# Side-chain changes in a minibinder against a Flavobacterium PsbP domain protein

The target is a PsbP C-terminal domain-containing protein from Flavobacterium.

Target sequence: MKRVFQMLLVALVVASCNKKASTEDANADTATETKTETPAVAYVFNEADWVETDLSAINKAYPILVKLPKTAKITPSDVNPEELMVTINEETGVDVSTTFENTTEEAVKRYKAQFAAGAKTTKVLKEDADGFIYEELATEGYDAQYRFFFMLKAKGEGCYVFHNRATGIVGGTKEAAEKMYETIKSSAKLK

Starting binder: KPRYTPREAYAARDKIREYIDYLYRKGKIDLDDLIELIGYLADLFARNADADEFEEFEAFVKSLA

This is the structural model for those sequences.
Amino acid sequence: MKRVFQMLLVALVVASCNKKASTEDANADTATETKTETPAVAYVFNEADWVETDLSAINKAYPILVKLPKTAKITPSDVNPEELMVTINEETGVDVSTTFENTTEEAVKRYKAQFAAGAKTTKVLKEDADGFIYEELATEGYDAQYRFFFMLKAKGEGCYVFHNRATGIVGGTKEAAEKMYETIKSSAKLK
Amino acid sequence: KPRYTPREAYAARDKIREYIDYLYRKGKIDLDDLIELIGYLADLFARNADADEFEEFEAFVKSLA
Repeated sequence: MKRVFQMLLVALVVASCNKKASTEDANADTATETKTETPAVAYVFNEADWVETDLSAINKAYPILVKLPKTAKITPSDVNPEELMVTINEETGVDVSTTFENTTEEAVKRYKAQFAAGAKTTKVLKEDADGFIYEELATEGYDAQYRFFFMLKAKGEGCYVFHNRATGIVGGTKEAAEKMYETIKSSAKLK
Repeated sequence: KPRYTPREAYAARDKIREYIDYLYRKGKIDLDDLIELIGYLADLFARNADADEFEEFEAFVKSLA
């Protein structure tokens, strides 16, 4: 067990001790959670919506032309301001970032290990030299999710990384994820 | 005593997963650490951990910066 994970275990024990005195088994007041669950609608891919987009007009760190939905909102990430968030709808988007691997094959290998490891919870559906598509298997309370990573080699060090977000209990469809991946892969190029 | 809705759980997991990847890209953790932290996060998600557990893990991950 690595030192970092050991530190994690110790930190969690300390936090647990701090919380025990304040945790009650009281009737949680009625968390009949009024889940305003809008029926989620899975994103449907429509090729006519996807148009060539110049990411350098938004952030010069991304000198990339790539097809993206014309109505998508592109903003800096709230979490990692160095990356771009392409928001297609409440459930679906694409994140654009960088990584340091100097070949797309090395990046594919690392992202597979990071996000698609474990045969029990994921299944690789397609693998290319510059990207992959995988399924996060359905579990109790959560629908299957269909995810992709696509890498575009930068002129200098590293690669640009395109990866879809699919959130919510509906998940995205396999077809939509596959078509988004192929559209990004076939259109992405350096300026 | 908060429990996340599925949407909130996905959002929390994706945010923390993104931050762990960021730490790796900045050299704050190595690949073995990355894999272990991602595995712990996947376990929290799979067992429907409550918001406090996600928040405590997020705080720990941020402390590695």

All structures and shifts in binding described here are computational predictions, untested by experiment.

## A9G/Y10W

In binder helix 1, A9 and Y10 rest against target Y142, and Y10 hydrogen-bonds to target Q145 and the D143 backbone. The predicted effect is neutral, so the starting design remains the running best. W10 lies against target Q145, A166 and T167, packing that may compensate for the lost hydrogen bonds.

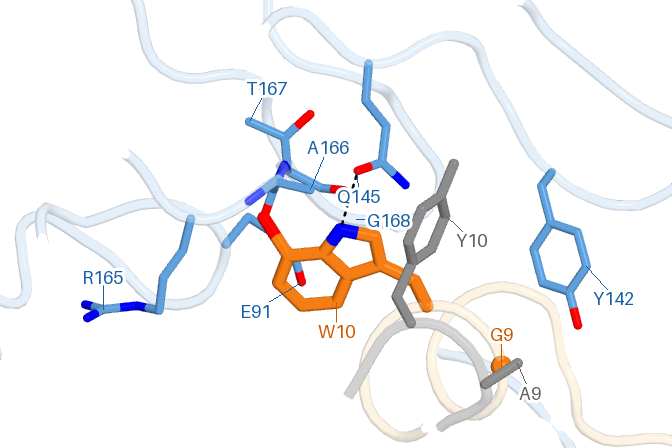
A9G/Y10W near target Y142, Q145, A166 and T167, with old side chains gray, new ones orange and target residues blue. Only one of the repeated predictions is pictured each time, with dashes for its possible hydrogen bonds; a bond that most other predictions lack is treated as absent in the text.

## R13K/D14K

Binder R13 forms a salt bridge with target E136, and binder D14 with target R147. This variant is disfavored by the calculation and has no reliable bound structure. Reversing the charge at position 14 plausibly turns attraction into repulsion, although R13K may contribute.

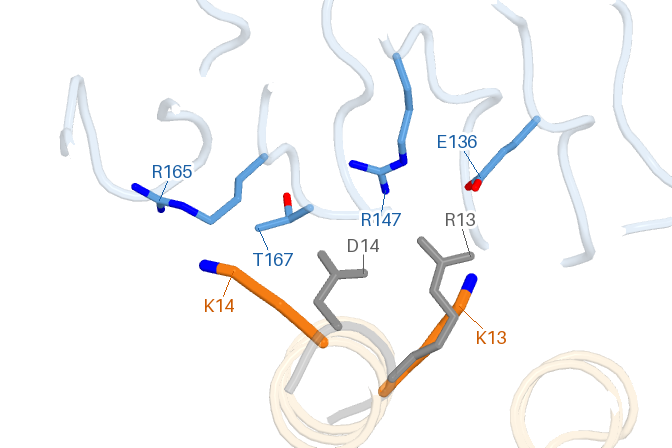
R13K/D14K with target E136, R147, R165 and T167.

## K1G/N48T

Both positions lie in binder loops, where K1 grazes target E24 and N48 hydrogen-bonds to target Y142. The modelled interface improves, and this variant becomes the running best. Neither new residue holds a lasting contact. Binder I38 gains packing against target G118 while other packing is lost, so the contacts do not clearly explain the gain.

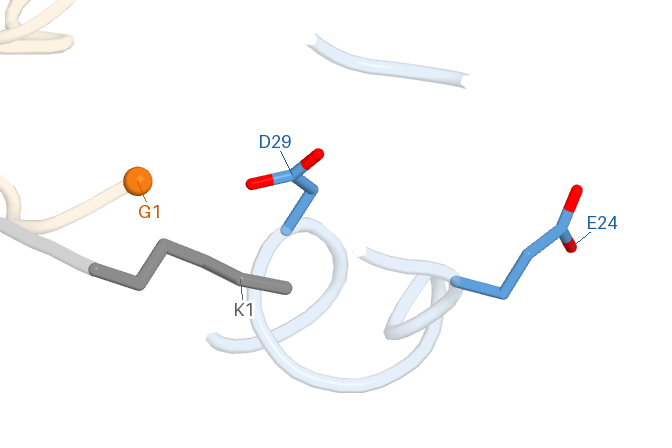
K1G with target E24 and D29.

## Y24M/F45L

Binder Y24, in helix 1, lies against target F100 and R110, while F45 in helix 2 meets target Y142. Replacing both rings is expected to hurt greatly, and the binder cannot be placed with confidence. Flat aromatic faces may suit these partners better than aliphatic chains do, but the two losses cannot be separated.

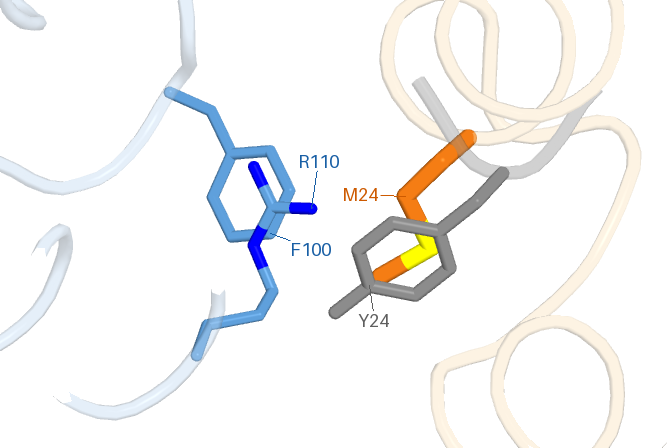
Y24M with target F100 and R110.

## R7E/G39V

Binder R7 pairs with target E91 and hydrogen-bonds to target E37 and T38; G39, in helix 2, just reaches target A117. The predicted effect is strongly negative, with no dependable complex. Repulsion between glutamates could be responsible, as could crowding where valine replaces glycine.

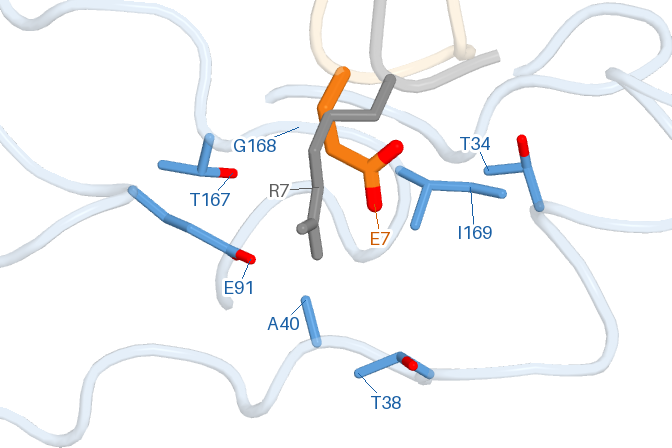
R7E with target T38, E91, G168 and I169.

## E8D/R13H

Binder E8 and R13 make salt bridges with target K35 and E136, respectively. The calculation heavily disfavors the variant and leaves its binding geometry uncertain. Both replacements are shorter, and histidine is mostly uncharged, so either bridge might fail.

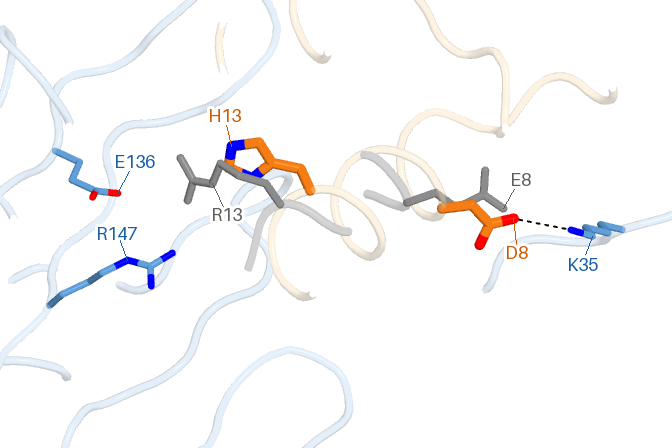
E8D/R13H with target K35, E136 and R147.

## A42N/A46L

In binder helix 2, A42 sits against target G118, whereas A46 has no regular partner. Predicted binding is about the same, and the running best stands. L46 only brushes target T139, and binder positions 38 and 42 lose their packing on target G118, so the added bulk seems to offer little.

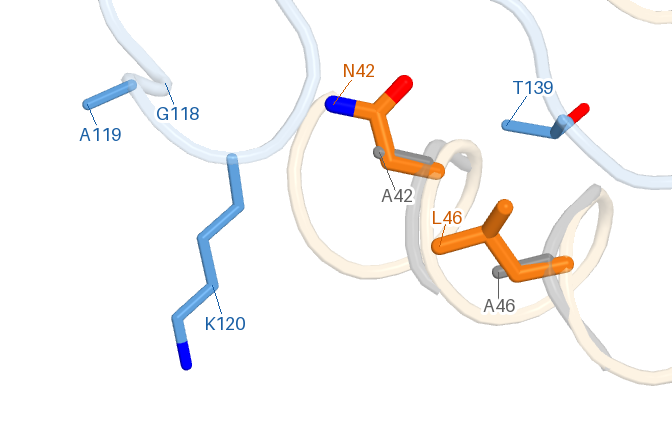
A42N/A46L with target G118, A119, K120 and T139.

## R7K/E18K

Binder R7 bridges to target E91, while binder E18 lies near the similarly charged target D95. The calculation shows no clear preference, and neither change is kept. K7 preserves the bridge but loses the hydrogen bonds to target E37 and T38, and K18 pairs with target E83 and D95. These gains and losses may cancel.

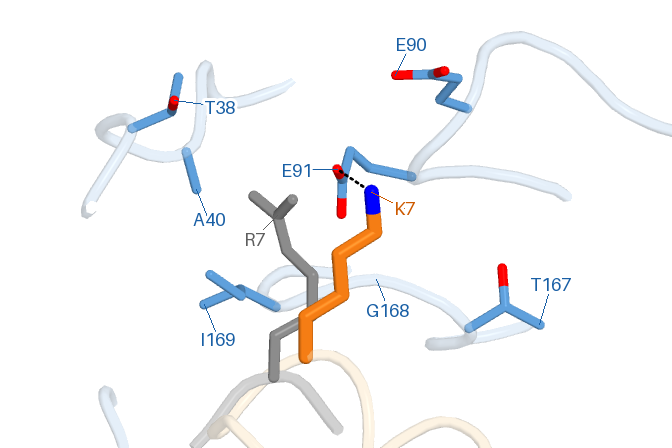
R7K with target T38, E90, E91 and G168.

## L34F/F57I

L34 in binder helix 2 touches target Q114, and F57 in helix 3 touches target L8. Together the changes are expected to hurt. No trustworthy arrangement emerges, but since both positions stay hydrophobic, a mismatch of shape at either is a reasonable guess.

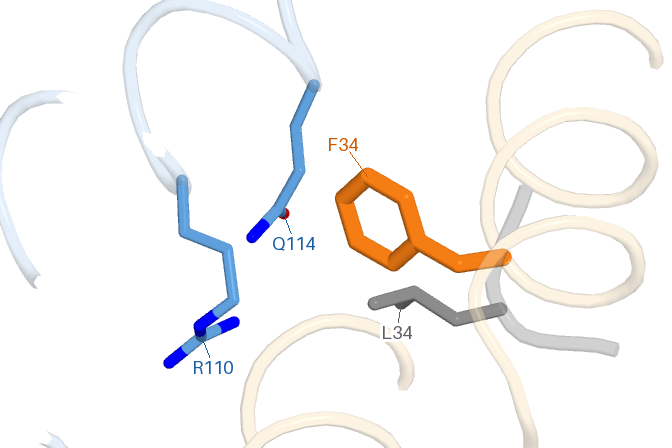
L34F with target R110 and Q114.

## E8G/F60W

Binder E8 pairs with target K35, and binder F60 nestles against V4, M7 and L8 of the target's N-terminal helix. The modelled interface deteriorates. W60 packs along that helix and hydrogen-bonds to the target M7 backbone, but G8 gives up the salt bridge. That loss, or glycine's weak helix propensity, may outweigh the new contacts, though tryptophan could itself be unfavorable.

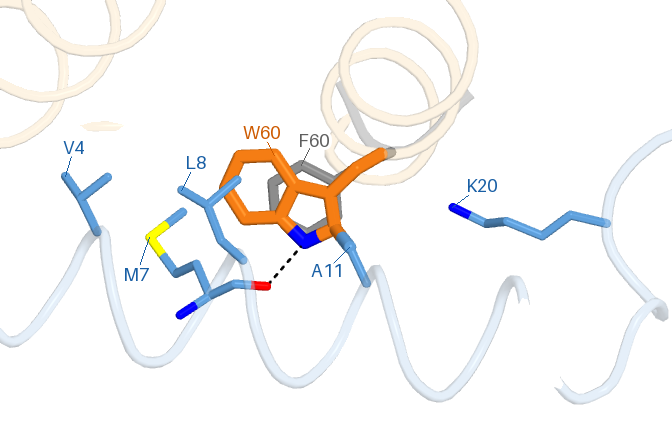
F60W with target V4, M7, L8 and A11.

## A11G/I35V

Binder A11 and I35 make only glancing contact with target T167 and A117, respectively. Little changes in predicted binding, and the variant is set aside. Neither smaller residue engages the target consistently, suggesting that those contacts contribute little here.

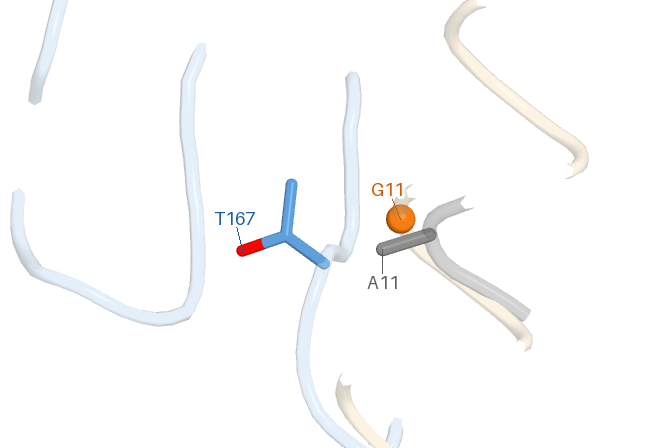
A11G with target T167.

## Y10R/L31F

In the running best, Y10 hydrogen-bonds to target E136 and lies against target Y142, Q145 and G168, while L31 scarcely reaches target R110. The predicted effect is strongly positive, and both changes are carried forward. R10 still meets target Y142 and Q145 and now hydrogen-bonds to the backbone of target G168 and I169. F31 settles against target R110. Arginine suits exposed backbone carbonyls, and an aromatic ring suits a neighboring cation, so either change could drive the gain.

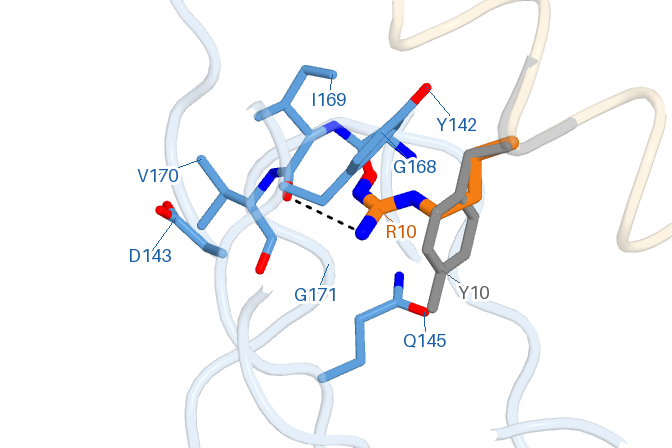
Y10R with target Y142, Q145, G168 and I169.

## D14F/Y22L

Binder D14 pairs with target R147, and binder Y22 leans on target N80. Here the modelled interface deteriorates sharply. F14 meets target R165 and A166, and L22 meets target V79. The position 14 salt bridge disappears, as does that between binder D21 and target R110, suggesting that helix 1 is displaced.

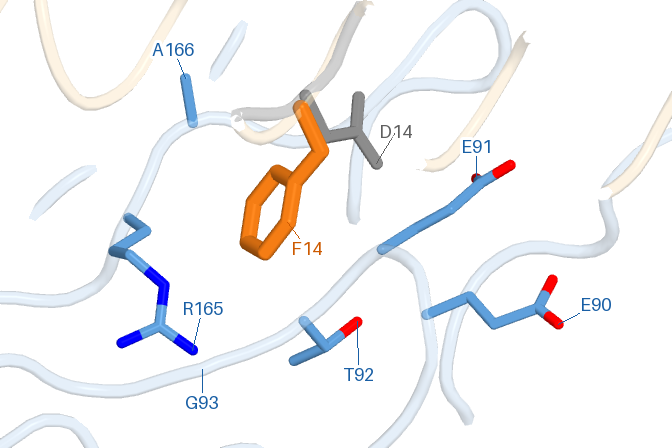
D14F with target E91, R165 and A166, the old binder superimposed on the new pose.

## R7E

Binder R7 now forms salt bridges with target E37 and E91. Reversing its charge is expected to make little difference, and arginine stays. E7 packs against target G168 and I169 despite the nearby negative charge of target E91. The bridges thus appear dispensable, which points to G39V in the earlier R7E/G39V loss, although the binder has since changed.

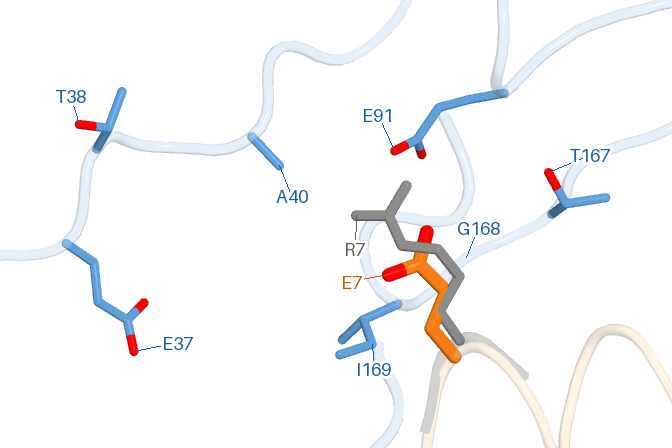
R7E with target E37, E91, G168 and I169.

## I38M/Y40K

In binder helix 2, I38 contacts target A117, and Y40 contacts target L8 and L12. The pair is favored by the calculation and joins the running best. M38 spans target Q114 and A117, K40 lies against target L9, and binder R17 gains a hydrogen bond to the target G118 backbone. Flexible side chains may let the helices seat better, though neither change is tested alone.

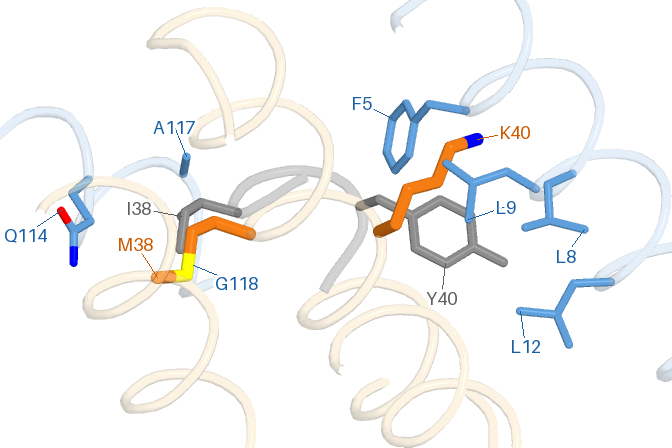
I38M/Y40K with target L8, L9, L12, Q114 and A117.

## Y22L

Binder Y22 covers V79 and N80 in a target loop. Leucine is expected to help and is adopted. L22 retains the contact with target N80, while binder M38 and D50 gain contacts with target G118 and K20, respectively. The smaller side chain may allow a closer overall fit. This also implicates D14F in the D14F/Y22L loss, albeit in a different background.

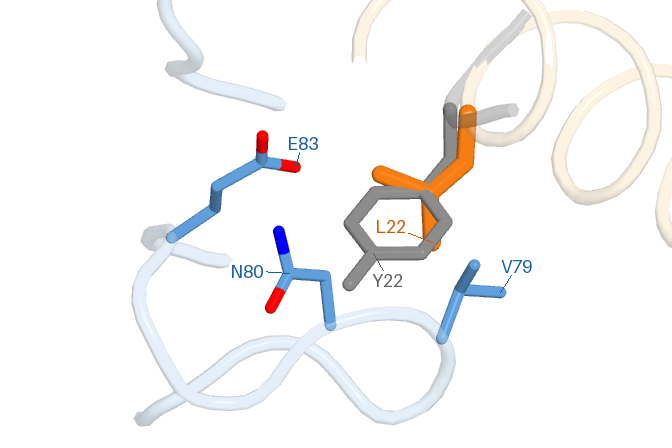
Y22L with target V79, N80 and E83.

## K1G/Y10R/Y22L/L31F/I38M/Y40K/N48T

The overall best design combines these changes. Its interface is confidently modelled, and it is predicted to bind far better than the starting design.

Final binder: GPRYTPREARAARDKIREYIDLLYRKGKIDFDDLIELMGKLADLFARTADADEFEEFEAFVKSLA

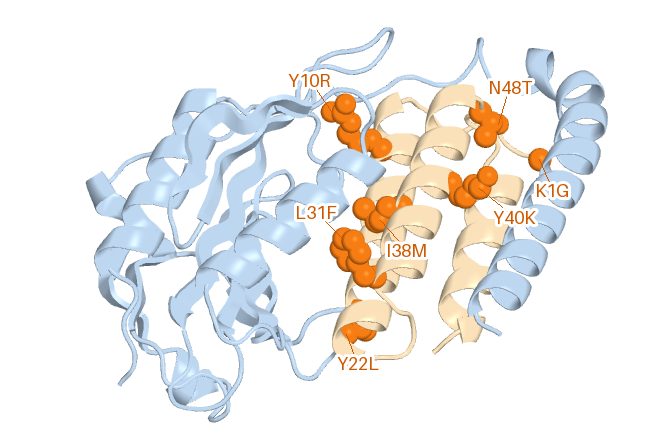
The final complex, with the target pale blue, the binder pale orange and changed side chains as orange spheres.

On binder helix 1, the predictions favor arginine at position 10, beside target Y142 and Q145 and within reach of loop backbone, and leucine over tyrosine at 22, the only gain traced to a single change. Binder R13 and R17 pair with target E136, and binder D21 with target R110. Aromatic residues appear preferred at binder positions 24 and 31, against target R110, and at 45, against target Y142. Flexible M38 and K40 are favored together on helix 2, while hydrophobic binder L37, F57, F60 and L64 line the target's N-terminal helix.

The predictions argue against lysine or phenylalanine in place of binder D14, replacing R13, shortening E8, removing the rings at 24 and 45, combining L34F with F57I, and probably enlarging G39, though each warning rests on paired changes. Salt bridges alone are an unreliable guide, since adding them at binder position 18 or removing them at 7 leaves predicted binding about the same.